# Fitting a minibinder to the PKHD-type hydroxylase tll1907

This site on tll1907, a PKHD-type hydroxylase from Thermosynechococcus vestitus, mixes nonpolar side chains with charged groups and exposed backbone. A binder must cover the greasy surface without leaving polar groups stripped of water and unpaired. All structures and binding effects described here are computed, not measured.

Target sequence: MLLQIDRVLTTEELNQLNTLLQAGVFEDGKWTAGIYAKTVKDNQQLVQEGEEYRVASEIVLSALSRNQLFQAYVQPKIIGPLLFSRYEVGMAYGTHTDNALMGSGDQLRRSDVSLTIFLNDPFAYEGGALVLDTSLGEQYFKLPAGSMIVYPSIFLHRVETVSKGVRLVAVAWVQSLIRDPLERELLFELDTVRRSLFEKQGKTVDFDLLCKVYSNLLRKWAEI

Starting minibinder, 63 residues: MKFKNYSMLHDIFTSFFKSKDEENPGKDPFDIYMEFLEEYGDDLSDEQRRQLLYIFGAKLYEN

A model of the two together, with the target as the first chain:
């Protein structure tokens, strides 16, 4: 399932990030693409060496760490390195799927879940939608600054050509505690019912049994 | 079908939820969700109904 998460970043954090991206050095985005994806990747990325990347990465990781919806939906174990991508006029990312495994050696990790945080106003640029190829057809995302789309890393996807302005996003791939996407969905669905029951009735015997079921399924399925 | 994609469903439900919550502060979020299904449910595919559950679940993390 897809999930939009709004207001991941505060106005202050967005202002900080935009200042850092304005001051930072960008390089050709092909460096982080797999051998086939690089042939259709045309964007720029904030260099991962330097103060701007370090501070920008800390801001985003802090925001993800405190976001209860992201934590409950993704169950993150390892959040891979952030990419801060810039698309200028004429830039795009053609249809591809992401590498199933990322990193190397002791840093090898699965790409279970993809996230894209939009960093500037959707009205500041034309084109540049993220397009996911799903069983329901193409799904288009051009979210408000500070909002995020979270999705399983299983879809063919692309970024439409930017025809005006500049598109700024942060992207990462997450290894979940819960490898199986259906088990992740069941845990989120159960947590939704549990929260809804608590809102309606508070702490009851039914709520306590749901907490027990949730915790025991999490113990059963989580891979530390 | 009235709902073309995820973003349309998300935005319409979010506006509906906000309006109902403003009309009656403290209203049970689940009752708002059920009202949406009563009004728009016949316009949703089975997968869109499931997607709506996740969009509703996200509202339970908002104040």

Each round makes mutations in the running best, the highest-ranked binder so far.

## Round 1: D28S+F30L+L53F

Binder D28 forms a salt bridge with target K200, F30 grazes target S196, and L53 just reaches target E189 and T192. In the prediction, these mutations render the binder stickier toward the target, and all are carried forward. The D28 bridge disappears, but F53 lies against target E189, T192 and V193. That broader coverage may help, though its share is not isolated.

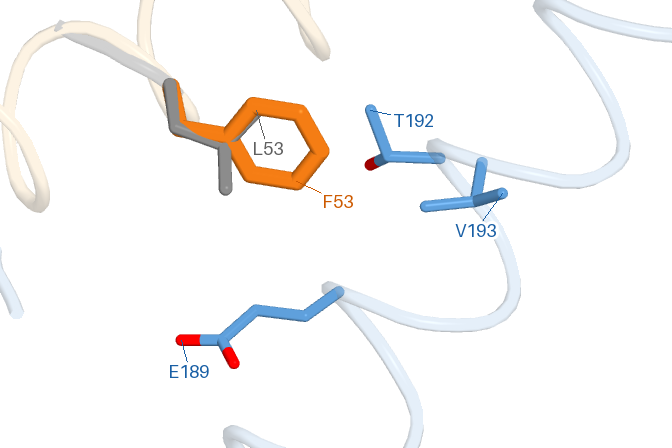
L53F, with the old side chain gray, the new one orange, and target E189, T192 and V193 blue. Here and below, any dashes link polar atoms that lie close in one sampled model; the text goes by what most predictions agree on, which may be fewer bonds.

## Round 2: Q51V+F53W+A58F

Binder Q51 hydrogen-bonds to the backbone of target L2, F53 covers the patch around target T192, and A58 meets target L69. In this variant, predicted recognition is far poorer than in the running best. No reliable binding arrangement emerges, so crowding by the larger rings is only a conjecture.

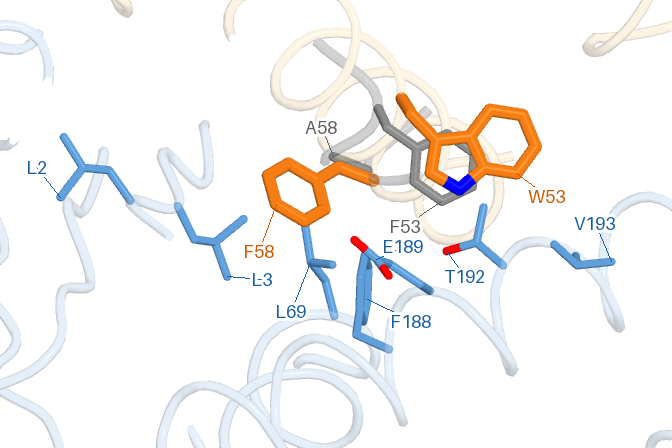
A58F+F53W near target L69, E189, T192 and V193.

## Round 3: Y54V

Binder Y54 contacts target M1, Y73 and F188 and hydrogen-bonds to target E189 and the E185 backbone. The prediction classifies Y54V as affinity-neutral, and tyrosine stays. Valine loses the hydrogen bonds but still meets target Y73, E185 and F188, suggesting that packing matters more here.

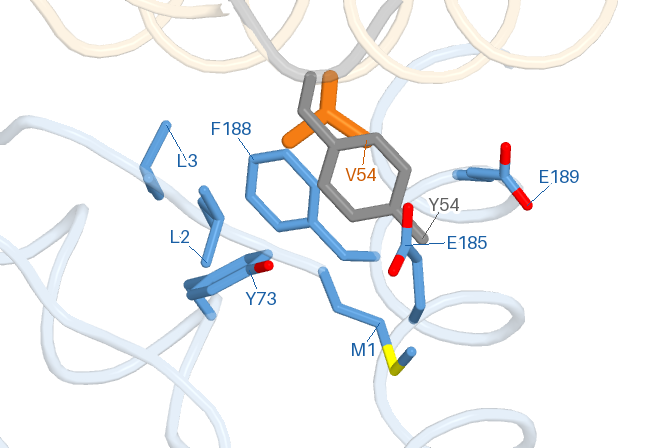
Y54V among target M1, Y73, E185, F188 and E189.

## Round 4: R50L+Y54R+G57F

Binder R50 forms salt bridges with target E185 and E189, Y54 rests on target Y73 and F188, and G57 skims target T192. In silico, affinity declines sharply relative to the running best. L50 loses steady contact, R54 pairs with target E185 but leaves F188, and F57 reaches the patch used by binder F53. Lost charge pairing and crowding are both plausible causes.

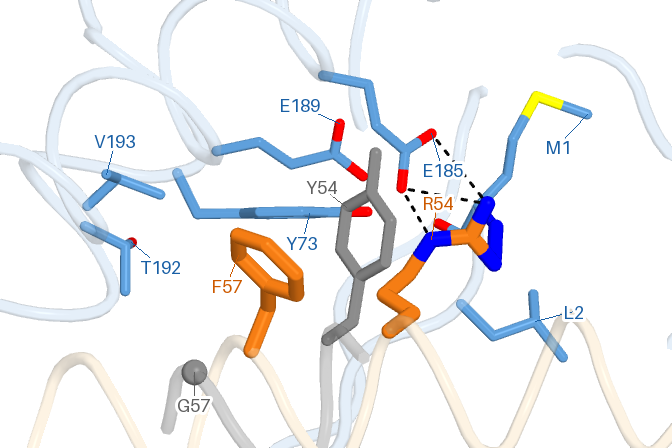
Y54R+G57F near target Y73, E185, E189 and T192.

## Round 5: Y6S

Binder Y6 lies across target L2, L3, Q4 and F141 and hydrogen-bonds to the Q4 backbone. Y6S is predicted to make the binder less sticky toward the target. Serine retains only a backbone hydrogen bond to target Q139, so the ring's packing probably matters.

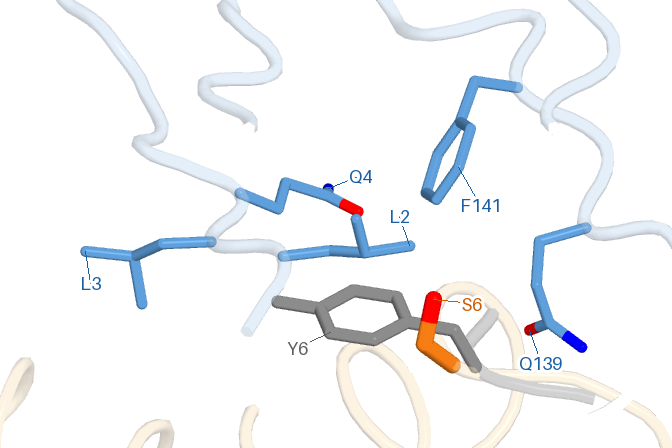
Y6S beside target L2, L3, Q4, Q139 and F141.

## Round 6: L30E+G57V+Y61H

Binder L30 grazes target S196 and K200, and G57 skims target T192. Binder Y61 covers target Q68, L69, A72 and R195 and hydrogen-bonds to D191. Modelled recognition in this variant is much poorer than in the running best. E30 pairs with target K200 and V57 meets target F188 and T192, but H61 loses target A72 and D191. The smaller ring, or valine's bulk, may outweigh the additions.

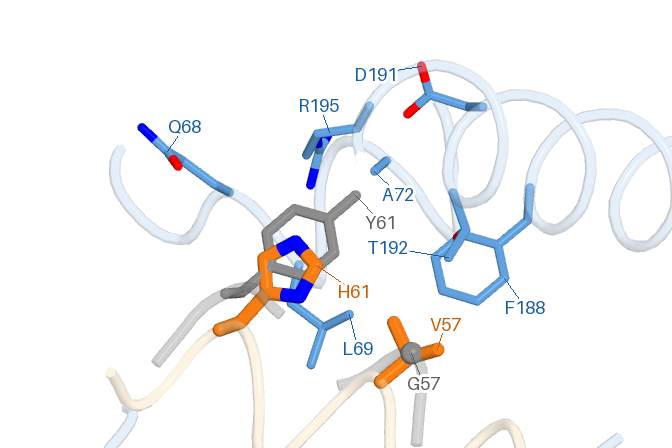
Y61H+G57V near target L69, A72, F188, D191 and R195.

## Round 7: N63L

The binder's terminal N63 has no lasting target contact. N63L is classified as slightly affinity-enhancing in the prediction and joins the running best. Leucine rests against target E199, probably covering the nonpolar stem of that side chain.

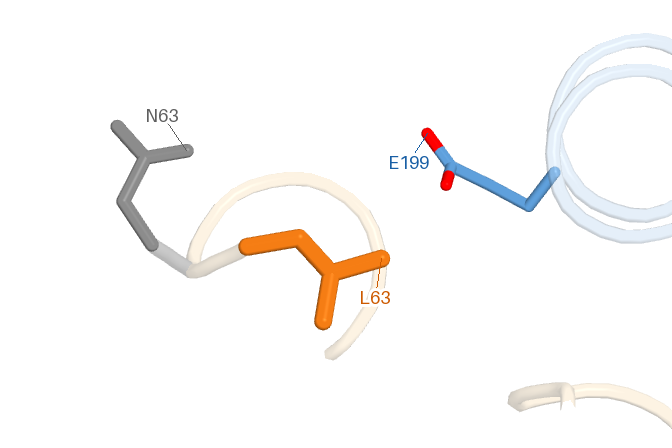
N63L beside target E199.

## Round 8: R50F+F53I+Y54N

Binder R50, F53 and Y54 together engage the target helix from E185 to V193. Computed affinity falls relative to the running best. F50 makes no steady contact and I53 only brushes the helix, while N54 still reaches target E185 and F188. Lost salt bridges and thinner packing could each contribute.

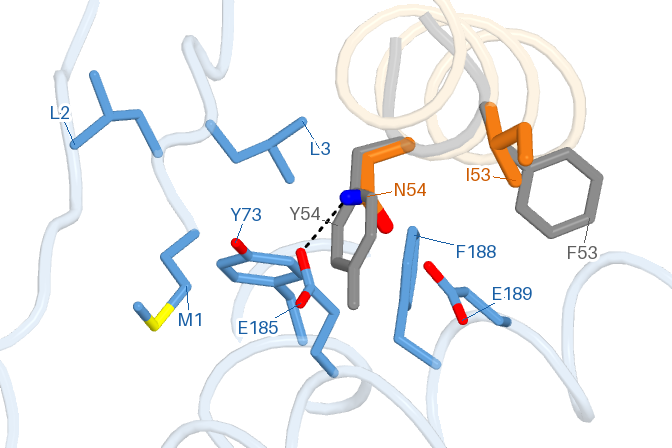
Y54N+F53I near target Y73, E185, F188 and E189.

## Round 9: S15D+P29A+Q48F

Binder S15 has no steady partner, P29 rests on target E199, and Q48 scarcely reaches target L136. Together the mutations make the modelled binder stickier, and all are kept. F48 settles against target L136, the A29 backbone hydrogen-bonds to target E199, and D15 remains unengaged. Phenylalanine suits a leucine partner, but the credit cannot be divided.

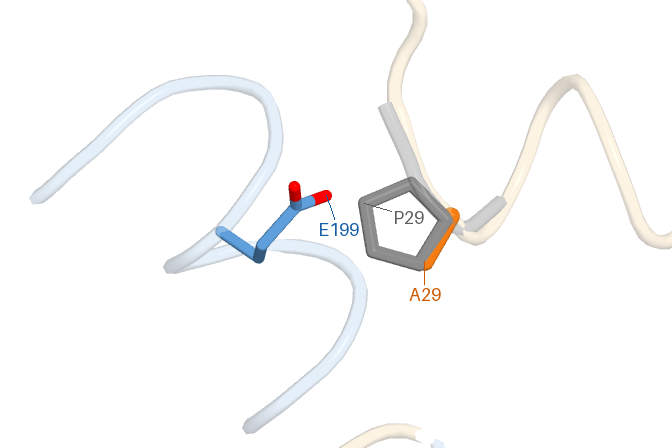
P29A beside target E199.

## Round 10: E47L

Binder E47 leans on target L136. In the E47L variant, predicted recognition roughly equals that of the running best, which is retained. Leucine meets target S135 instead, apparently an even exchange.

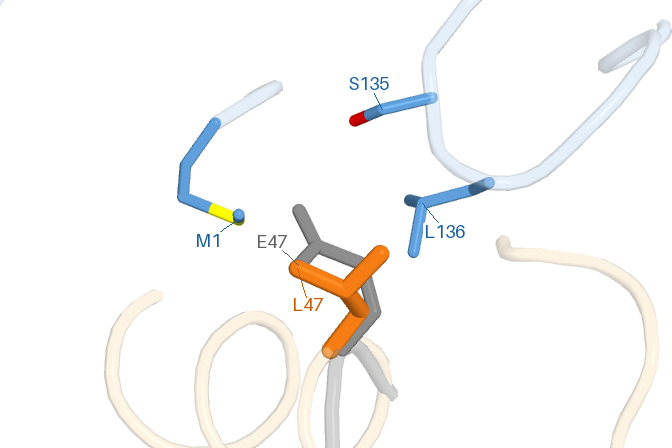
E47L near target M1, S135 and L136.

## Round 11: D31S+F53W+A58Q

Binder D31 pairs with target K200, F53 covers target E189, T192 and V193, and A58 meets target L69. The predicted classification is affinity-reducing. The salt bridge goes, although W53 and Q58 keep their packing partners and add hydrogen bonds. Their bulk, or the cost of dehydrating glutamine, may exceed what those bonds repay.

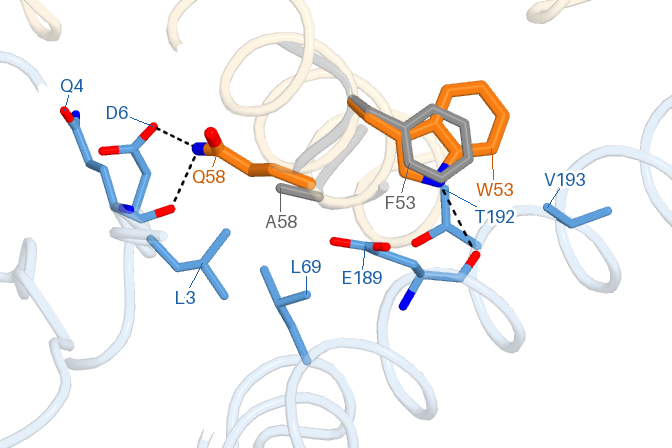
F53W+A58Q near target Q4, D6, L69, E189 and T192.

## Round 12: H10Y+D46A+G57A

Binder H10 contacts target Q4 and hydrogen-bonds to target D6. Binder D46 is unengaged, and G57 skims target F188 and T192. In silico, affinity is on par with the running best, which stands. Y10 reproduces histidine's contacts and A57 packs more closely, suggesting room for a methyl group.

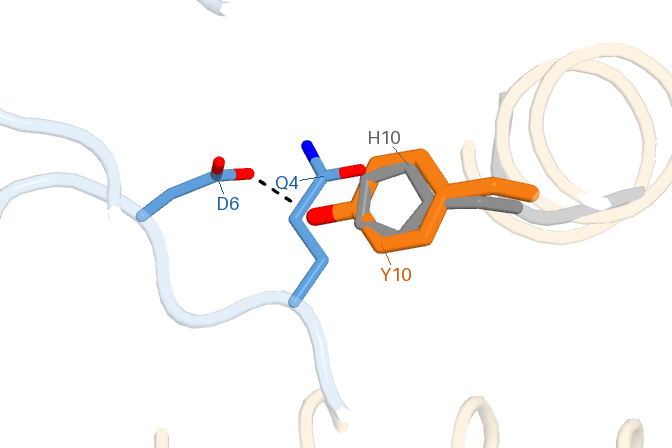
H10Y beside target Q4 and D6.

## Round 13: F48L+F53I+A58Q

Binder F48, F53 and A58 meet target L136, the T192 patch and L69, respectively. These mutations leave the binder far less sticky in the prediction. L48 keeps its partner and Q58 bonds to the backbone of target Q4, but I53 hardly reaches its patch, and binder R50 loses its bridge to target E189. A looser hold on that helix may be partly responsible.

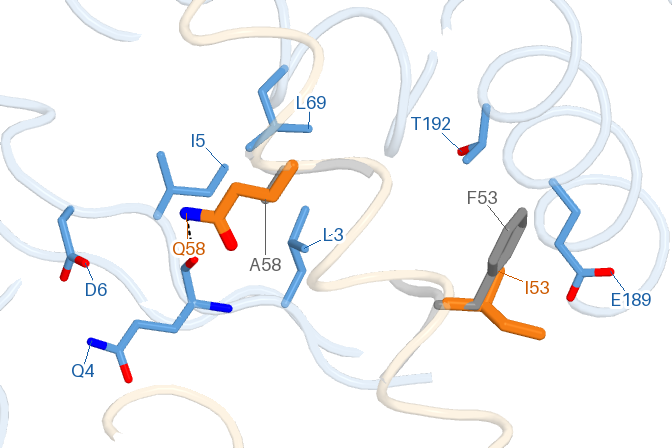
A58Q+F53I near target Q4, L69, E189 and T192.

## Round 14: N5S+Y6F+D46A

Binder N5 grazes target Q139, Y6 spans target L2 to Q4 and F141, and D46 is unengaged. Predicted recognition about matches the running best, so nothing is carried forward. F6 keeps most of the packing without the hydrogen bond to target Q4. Set beside Y6S, this suggests that the ring matters more than the hydroxyl.

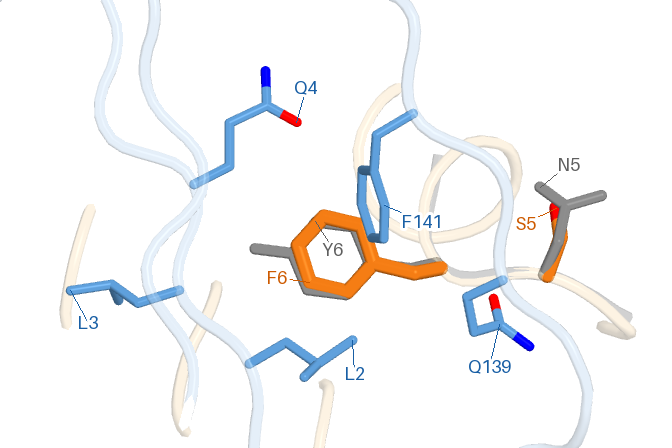
Y6F+N5S near target L2, Q4, Q139 and F141.

## Round 15: N5Y+D31W+E62Y

Binder N5 grazes target Q139, D31 pairs with target K200, and E62 sits near the like-charged target D6. The mutant is computed to be affinity-neutral and is not kept. Y5 meets target Y140, Y62 bonds to the backbone of target D6, and W31 disengages. Either the salt bridge matters little or the gains offset its loss.

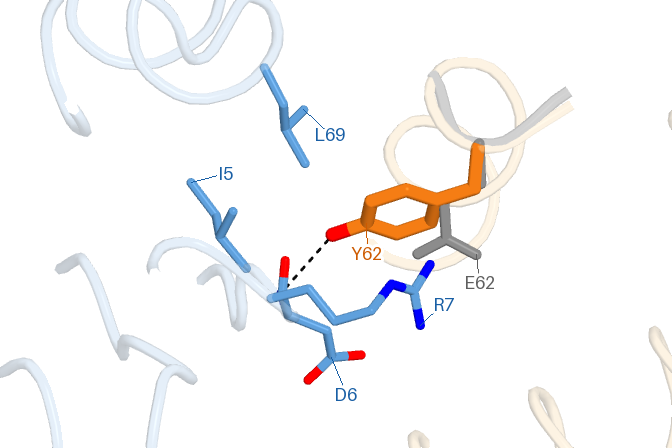
E62Y near target I5, D6, R7 and L69.

## Round 16: D31Y+E47S+F53D

Binder D31 and E47 contact target K200 and L136, respectively, while F53 covers target E189, T192 and V193. In silico, affinity drops far below that of the running best. No dependable complex is obtained, so contacts cannot explain the result, though aspartate near target E189 could replace packing with repulsion.

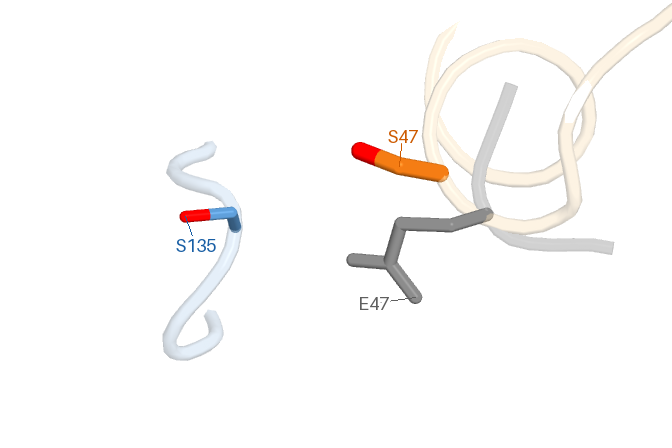
E47S near target S135, with the old binder laid onto the new pose.

## Round 17: D31E+F48V+Q51E

Binder D31 pairs with target K200, F48 rests on target L136, and Q51 engages target M1, L2 and L136. The combination is predicted to render the binder less sticky. E31 loses the bridge, V48 still touches target L136, and E51 leaves that residue while keeping its bond to the backbone of target L2. Reduced coverage of the leucine is one possible cause.

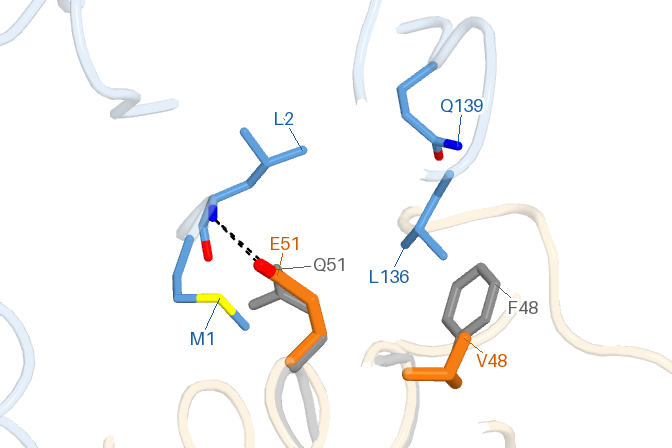
Q51E+F48V near target M1, L2, L136 and Q139.

## What the target wants from a binder

The overall best design comes from round 9. It carries S15D+D28S+P29A+F30L+Q48F+L53F+N63L and is predicted to bind far better than the start.

Final sequence: MKFKNYSMLHDIFTDFFKSKDEENPGKSALDIYMEFLEEYGDDLSDEFRRQLFYIFGAKLYEL

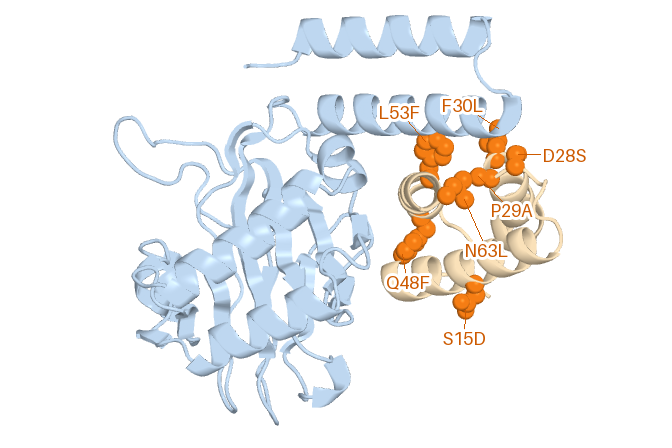
The final complex, with the target pale blue, the binder pale orange, and side chains that differ from the start as orange spheres.

The predictions favor an aromatic ring at binder position 6, against target L2, Q4 and F141. On the binder's third helix, they favor F48 on target L136, F53 across target E189, T192 and V193, and Y61 between target L69 and R195. Polar contacts accompany these rings: binder R50 pairs with target E185 and E189, and binder Q51 bonds to the backbone of target L2. These third-helix preferences are inferred from combined mutations. Leucine at binder position 63 adds a slight predicted benefit alone.

Binder position 54 accepts tyrosine or valine, and position 47 glutamate or leucine. The predictions favor keeping positions 57 and 58 small, with glycine or alanine at 57 and alanine at 58. They disfavor variants that remove the ring at 6, replace F53 or surrender the charge of R50. Extra hydrogen bonds or salt bridges do not reliably compensate for a poorer fit.